The target is a bacterial clan AA aspartic protease, possibly a single domain of it.

Target sequence: MFLKGHITEDLEPILNDLFILGKSGSKLPLHAILDTGFNGELALPMKLKSSSQLSPLGVKSFELANGQIVQQEIFLATLLIDKKRFPVEATLTHSTTALIGMELIRNRVSIFNLKTNKISVR

Starting nanobody, numbered sequentially along the chain: QVQLQESGGGLVQPGGSLRLSCAASGSTSSIDYMGWYRQVPGKERELVATIRSNGSRYFADSARGRFTISRGNAKNTVYLQMNNLKPEDTAVYYCWSLPAIVEEGPTWGQGTQVTVSS

Folding the sequences together gives this model.
């Protein structure tokens, strides 16, 4: 079992027990949605930037829905999942909710069970 | 375990070029990230360039357009081609690597000195 989560009354697929490595070596809890519309690994809330252990990787260009091209900083971050450390690429988001994207779960089976309101990634 | 060995550093005039190499040995199939940091004495290490197992390449702003990063045929060697070198590129360059699941943090090479001066 790689990731577990639950589906809220508002149909949000929230992941349980997900943390990011902090600057002091602490583990910082993430309020994160598993988002099949996000192709990256992690979108990290801006408010967590200063407390998280991040290393710059570079800049990436993104095309917005309106065709605009924007530049975003890409960081190396460390996700903590079931006591294991996973280096991941992180972008920053202005939302208070983190996103976990398709690149993190590729080559895995994901189950969204709306009868039991449970999510699993194996 | 993974061991990293840098080579290719040296003295070069401004505007010149150098090619750094980093050879990985040991359990190299687990490596996901490889790349280069540099360090000027008294300052923290700064990222220069990274290549991932999925082929993605990343550069610090100071390196973009002047440096390229590539892998050798066996994928155990990473190269940093540095062109149009400037005095501010003078530093010790460290190869580094990370596996997809990390227990102890990155593996670092011993460093290779690059000096750009007239």
């Amino acid at each position: 079992m790689f990731l577990k989560g639950h589906i809220t009354e508002d149909l949000e697929p929230i992941l349980n027990d997900l943390f990011i490595l902090g600057k002091s070596g602490s583990k910082l809890p993430l309020h994160a949605i598993l988002d099949t519309g996000f192709n990256g690994e992690l979108a990290l809330p801006m408010k967590l930037k200063s407390s998280s252990q991040l290393s710059p990787l570079g800049v990436k260009s993104f095309e917005l829905a309106n065709g605009q091209i924007v530049q975003q900083e890409i960081f190396l971050a460390t996700l903590l999942i079931d006591k294991k450390r996973f280096p991941v690429e992180a972008t920053l988001t202005h939302s208070t909710t983190a996103l976990i994207g398709m690149e993190l779960i590729r080559n895995r089976v994901s189950i969204f069970n709306l009868k039991t309101n449970k999510i699993s990634v194996r | 375990q993974v061991q990293l060995q840098e080579s290719g550093g040296g003295l070069v005039q401004p505007g010149g070029s150098l090619r750094l190499s980093c050879a990985a040995s040991g359990s190299t199939s687990s490596i996901d990230y490889m790349g280069w940091y540099r360090q000027v004495p008294g300052k923290e290490r700064e990222l220069v360039a990274t290549i991932r197992s999925n082929g993605s390449r990343y550069f610090a702003d100071s390196a973009r357009g002047r440096f390229t990063i590539s892998r050798g045929n066996a994928k155990n060697t990473v190269y940093l081609q540095m062109n149009n070198l400037k005095p501010e590129d003078t530093a010790v360059y460290y190869c580094w690597s990370l596996p997809a699941i990390v227990e102890e943090g990155p593996t670092w090479g011993q460093g290779t000195q690059v000096t750009v001066s007239s």

Every structure and effect described here is computed rather than measured, with each outcome resting on how a predicted interface is rated.

## Mutant 1: R52G and P99T

In the nanobody's CDR2, Arg52 forms salt bridges with target Glu41 and Glu89, while Pro99 in CDR3 only grazes target Pro87. What happens with R52G and P99T together?

Result: Predicted affinity is far lower, and the starting design remains the parent, the best so far. No reliable pose emerges. Glycine cannot pair with the glutamates and threonine may loosen CDR3, so either replacement could be responsible.

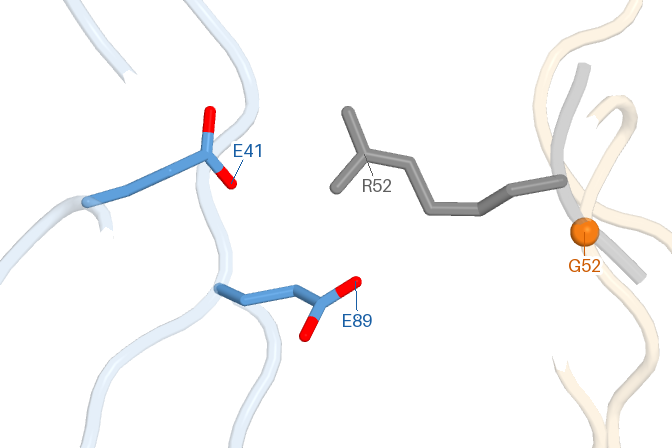
R52G beside target Glu41 and Glu89, with the old side chain gray, the new one orange and target residues blue, as in all the close-ups. Each close-up shows one of several predicted models, with close polar atoms joined by dashes; the discussion ignores those that don't recur across predictions.

## Mutant 2: W96V and I101F

In CDR3, Trp96 rests on target Leu76, and Ile101 on target Lys84 and Phe86. How does redistributing their bulk with W96V and I101F play out?

Result: The pair is predicted to weaken binding greatly. Val96 makes no lasting contact, and Phe101 keeps only Phe86. The nanobody shifts: its Tyr33 gains a hydrogen bond to target Glu89 but leaves Pro87, its Tyr58 leaves target Leu57, and its Val102 loses a backbone hydrogen bond to target Arg85. The original shapes probably help seat the loop.

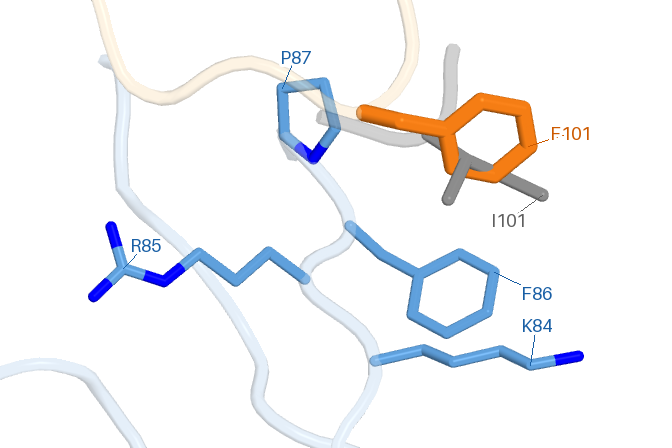
I101F with target Lys84, Arg85, Phe86 and Pro87.

## Mutant 3: Y33S

Tyr33 in CDR1 lies against target Leu76 and Pro87. What follows when Y33S keeps a hydroxyl but removes the ring?

Result: This is a much poorer predicted binder, with no dependable placement on the target. Serine is probably too small and polar to cover these two hydrophobic residues.

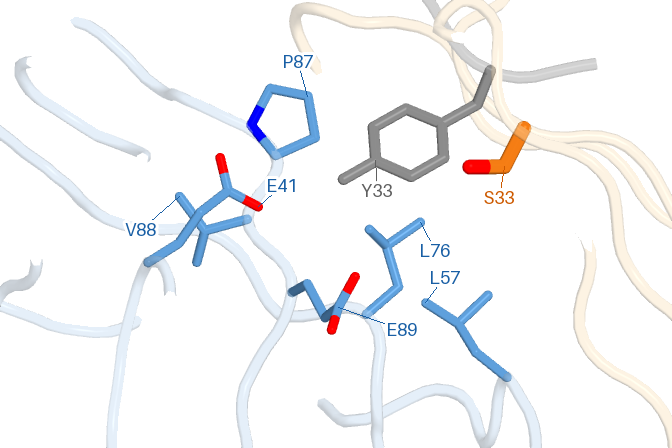
Y33S with target residues including Leu76 and Pro87.

## Mutant 4: Y58F and L98M

Tyr58 in CDR2 packs against target Leu57, Ile74 and Glu89, and hydrogen-bonds to that glutamate. Leu98 in CDR3 meets target Pro87. How do the conservative replacements Y58F and L98M fare?

Result: They are predicted to impair binding. Phe58 loses the hydrogen bond, keeps the packing and adds target Lys60, while Met98 still meets Pro87. The missing bond or methionine's flexibility could be the cost; this mutant alone cannot separate them.

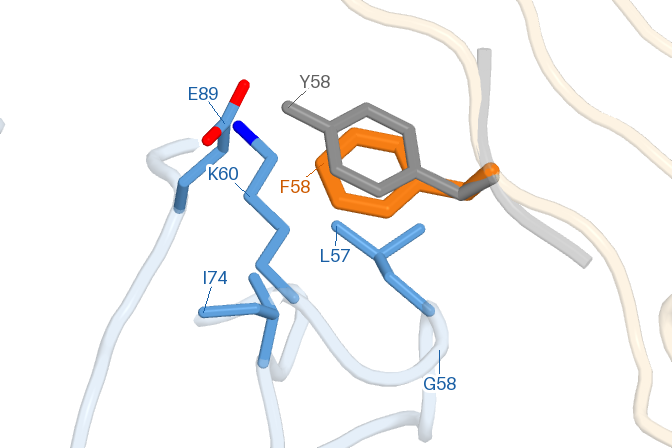
Y58F with target Leu57, Gly58, Lys60, Ile74 and Glu89.

## Mutant 5: L98T

The parent's Leu98 sits against target Pro87. What does the smaller, more polar side chain of L98T do here?

Result: Predicted affinity falls sharply, and the pose becomes uncertain. Threonine branches close to the backbone and probably lacks the reach and nonpolar surface to cover the proline.

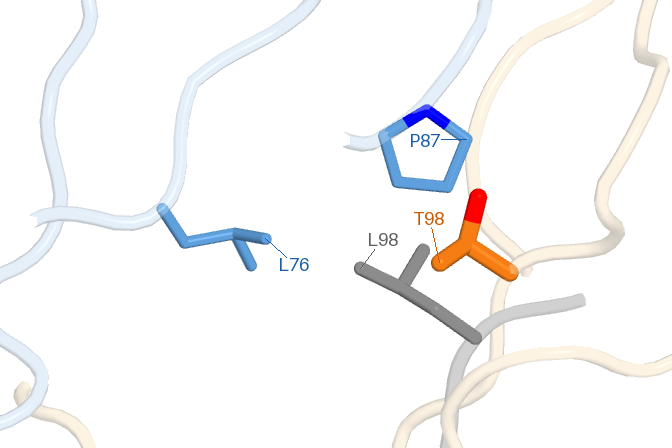
L98T with target Leu76 and Pro87.

## Mutant 6: R52Q

Arg52 pairs with target Glu41 and Glu89. R52Q offers a neutral side chain that can still donate hydrogen bonds. How does it compare?

Result: R52Q is predicted to weaken binding severely, leaving no credible pose. This single replacement shows that Arg52 matters in the model, most likely because its length and positive charge let it engage both carboxylates.

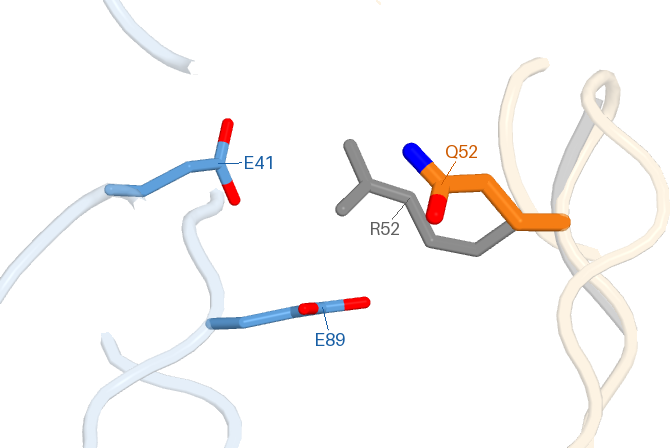
R52Q, laid onto the parent's pose, with target Glu41 and Glu89.

## Mutant 7: T50W and R52H

Thr50 in CDR2 contacts target Leu57, and nearby Arg52 bridges the two target glutamates. What comes of introducing two rings, T50W and R52H?

Result: Predicted affinity is lower. The nanobody adopts a different pose, in which neither new residue holds a steady contact. Histidine is shorter than arginine and mostly neutral, and tryptophan may crowd the space beside Leu57, though their effects are not separated.

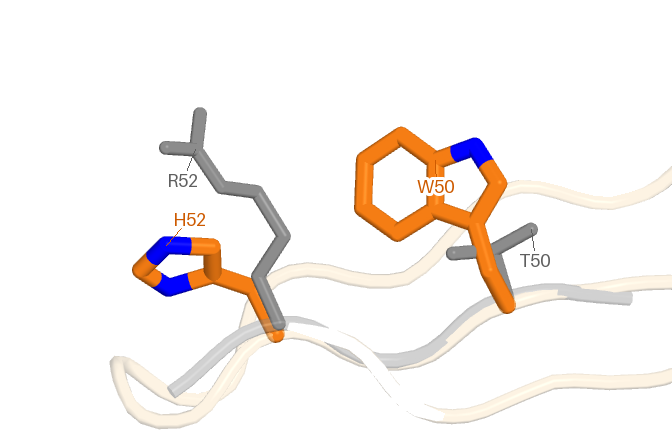
T50W and R52H, with the parent laid onto the new pose and no target residue near enough to draw.

## Mutant 8: Y58F

Tyr58 lies on target Leu57, Ile74 and Glu89, with its hydroxyl available to bond to the glutamate. What does Y58F do alone?

Result: It is predicted to strengthen binding, and this mutant becomes the parent. Phe58 keeps all three packing partners and adds target Lys60. The hydrogen bond apparently contributes little, perhaps because burying a hydroxyl costs as much as the bond repays. The comparison also points to L98M as the liability in mutant 4.

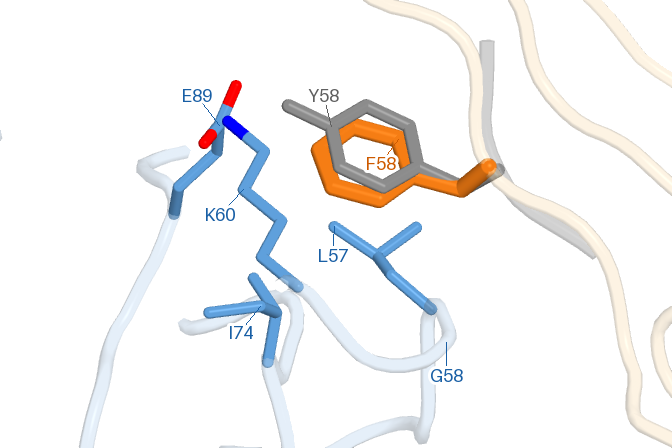
Y58F on its own, with target Leu57, Gly58, Lys60, Ile74 and Glu89.

## Mutant 9: P99I

Pro99 in CDR3 makes only glancing contact with target Pro87. How does the larger hydrophobic side chain of P99I affect the design?

Result: The mutant is a far poorer predicted binder and finds no trustworthy pose. So little direct contact cannot explain this. Proline restricts the backbone, and may hold CDR3 in the shape its neighbors need to reach the target.

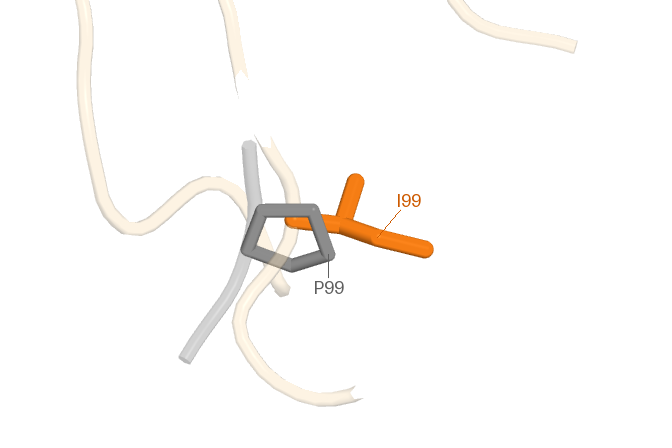
P99I, with no target residue near enough to draw.

## Mutant 10: Y33V and F59S

Tyr33 covers target Leu76 and Pro87, while Phe59 in CDR2 just brushes target Leu57 and Gly58. What is the effect of Y33V with F59S?

Result: Together they are predicted to impair binding heavily, and the placement is unreliable. Valine is hydrophobic but may, like serine, be too short at position 33. Losing Phe59 could also disturb the nanobody's own packing.

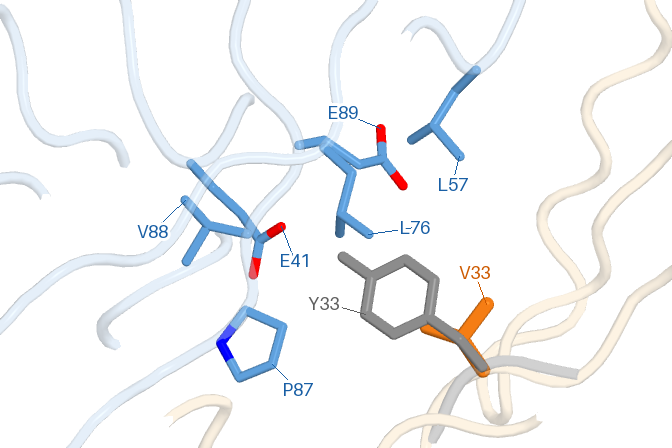
Y33V, laid onto the parent's pose, with target residues including Leu76 and Pro87.

## Mutant 11: A100L and V102R

In CDR3, Ala100 skims target Arg85, Phe86 and Pro87. Val102 packs against Pro87 and forms a backbone-to-backbone hydrogen bond with Arg85. Where do A100L and V102R lead?

Result: Predicted affinity drops steeply. Leu100 has no stable contact. Arg102 still touches Pro87 and forms salt bridges with target Glu41 and Glu89, but the backbone bond is gone and the pose shifts.

The nanobody's Tyr33 trades Leu76 and Pro87 for target Leu57 and a hydrogen bond to Glu89, its Thr50 leaves Leu57, and its Asp32 comes near the like-charged Glu89. The new salt bridges seem a poor exchange for the original fit.

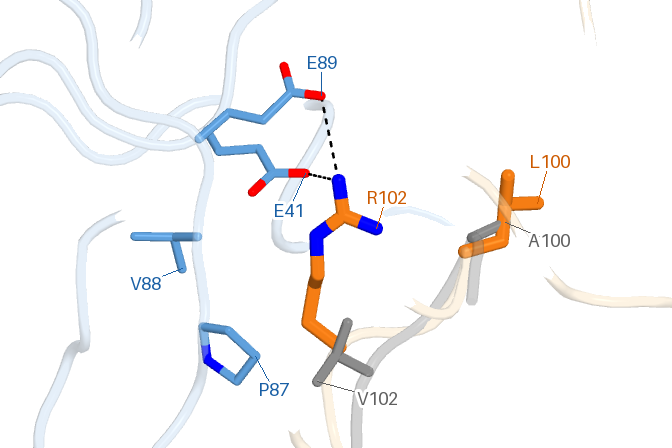
V102R and A100L, with the parent laid onto the new pose, near target Glu41, Pro87, Val88 and Glu89.

## Mutant 12: Y33S

Tyr33 still rests on target Leu76 and Pro87, but the parent now carries Phe58. How does Y33S behave in this background?

Result: Again it is predicted to weaken binding greatly. In a shifted pose, Ser33 scarcely reaches target Leu57 and Leu76. The nanobody's Thr50 and Ser56 gain hydrogen bonds, to the Leu57 backbone and target Glu89 respectively, and its Val102 meets Leu76. However, its Trp96, Leu98 and Ile101 lose their respective contacts with target Leu76, Pro87 and Lys84. The ring at 33 thus appears to help position CDR3 too.

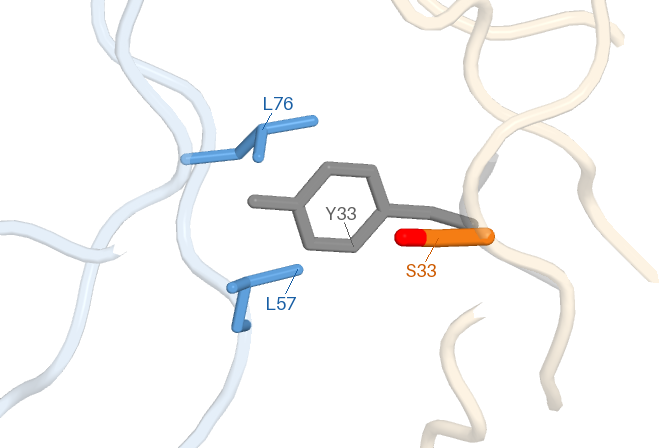
Y33S, with the parent laid onto the new pose, near target Leu57 and Leu76.

## Mutant 13: F59L and L98I

Phe59 lightly touches target Leu57 and Gly58, and in this parent Leu98 contacts both target Leu76 and Pro87. F59L and L98I keep both positions hydrophobic. What is the outcome?

Result: This is a much poorer predicted binder, without a convincing pose. Isoleucine matches leucine in size but branches nearer the backbone, which may spoil the fit. F59L could share the blame.

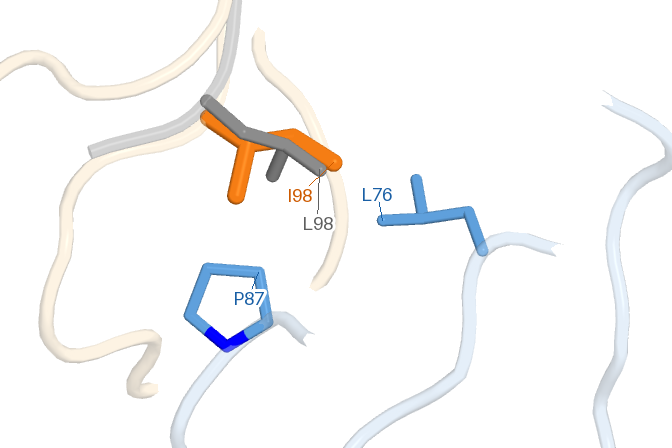
L98I with target Leu76 and Pro87.

## Mutant 14: L98T

Leu98 spans target Leu76 and Pro87. What does L98T do with Phe58 present?

Result: Predicted affinity is again far lower, and no pose is well supported. Methionine, isoleucine and threonine have each appeared here in poorer predicted binders, suggesting that the site selects for leucine's shape as well as its hydrophobicity.

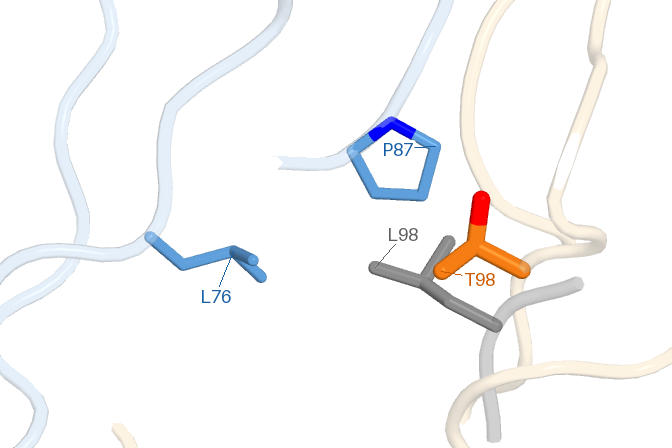
L98T in the Phe58 background, with target Leu76 and Pro87.

## Mutant 15: F58L

Phe58 packs against target Leu57, Lys60, Ile74 and Glu89. How does the aliphatic side chain of F58L compare?

Result: The replacement is predicted to impair binding. Leu58 keeps the first three contacts but loses Glu89. Taken with Y58F, this suggests that the site favors a broad, flat ring without a polar tip.

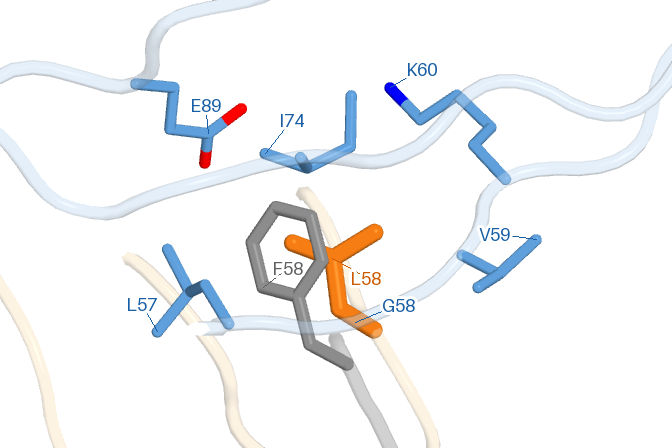
F58L with target residues including Leu57, Lys60, Ile74 and Glu89.

## Mutant 16: Y33F and A100K

Tyr33 sits on target Leu76 and Pro87, while Ala100 makes slight contact with target Arg85, Phe86 and Pro87. What happens with Y33F and A100K?

Result: The pair is predicted to improve binding, and both replacements are carried forward. Phe33 keeps Leu76 and Pro87 and adds target Val88, whereas Lys100 only skims the same residues as alanine. The nanobody's Ser56 gains a hydrogen bond to target Glu89, and its Val102 now packs against Arg85. A wholly nonpolar ring may settle better on this patch, but neither replacement is tested alone, so the credit cannot be assigned.

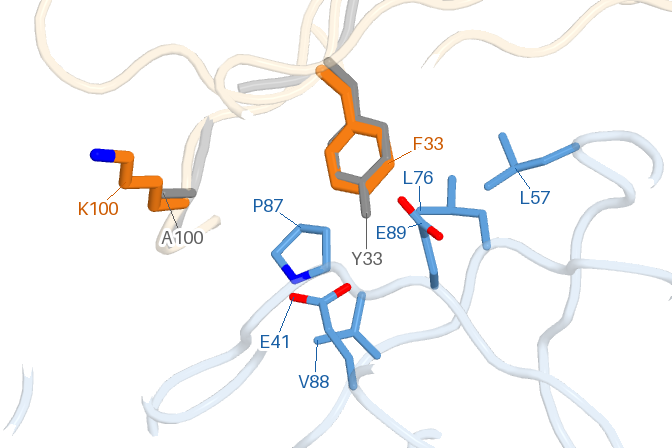
Y33F and A100K, with target residues including Leu76, Pro87, Val88 and Glu89.

## What the predictions favor

The best design is mutant 16, which combines Y33F, Y58F and A100K. Its predicted affinity is far higher than the starting nanobody's, and its interface is modelled with confidence.

Final sequence: QVQLQESGGGLVQPGGSLRLSCAASGSTSSIDFMGWYRQVPGKERELVATIRSNGSRFFADSARGRFTISRGNAKNTVYLQMNNLKPEDTAVYYCWSLPKIVEEGPTWGQGTQVTVSS

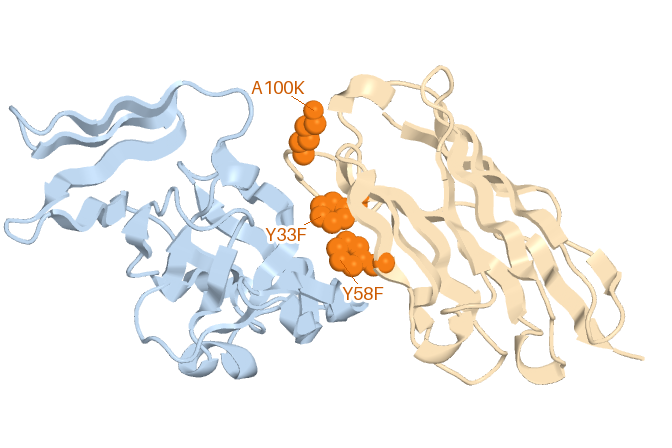
The final complex, with the target pale blue, the nanobody pale orange and the side chains that differ from the start as orange spheres.

The predictions favor a binder that covers two largely hydrophobic patches on the target's strands. Target Leu76, Pro87 and Val88 suit an aromatic ring at nanobody position 33, with leucine at 98. Target Leu57 and Ile74 suit phenylalanine at 58, with the nanobody's Leu47 and Thr50 also resting on Leu57.

Target Glu41 and Glu89 call for a long, positive side chain, supplied by Arg52. Alongside it, the nanobody's Asn54 hydrogen-bonds to target Glu103, and its Ser56 to target Lys60 and Glu89. In CDR3, the predictions favor keeping Pro99, probably for loop shape, Ile101 against target Lys84 and Phe86, and the backbone bond from Val102 to target Arg85.

They disfavor small side chains at 33, loss of the ring at 58, neutral residues at 52, substitutes for Leu98 or Pro99, and new polar contacts that come at the expense of the original packing.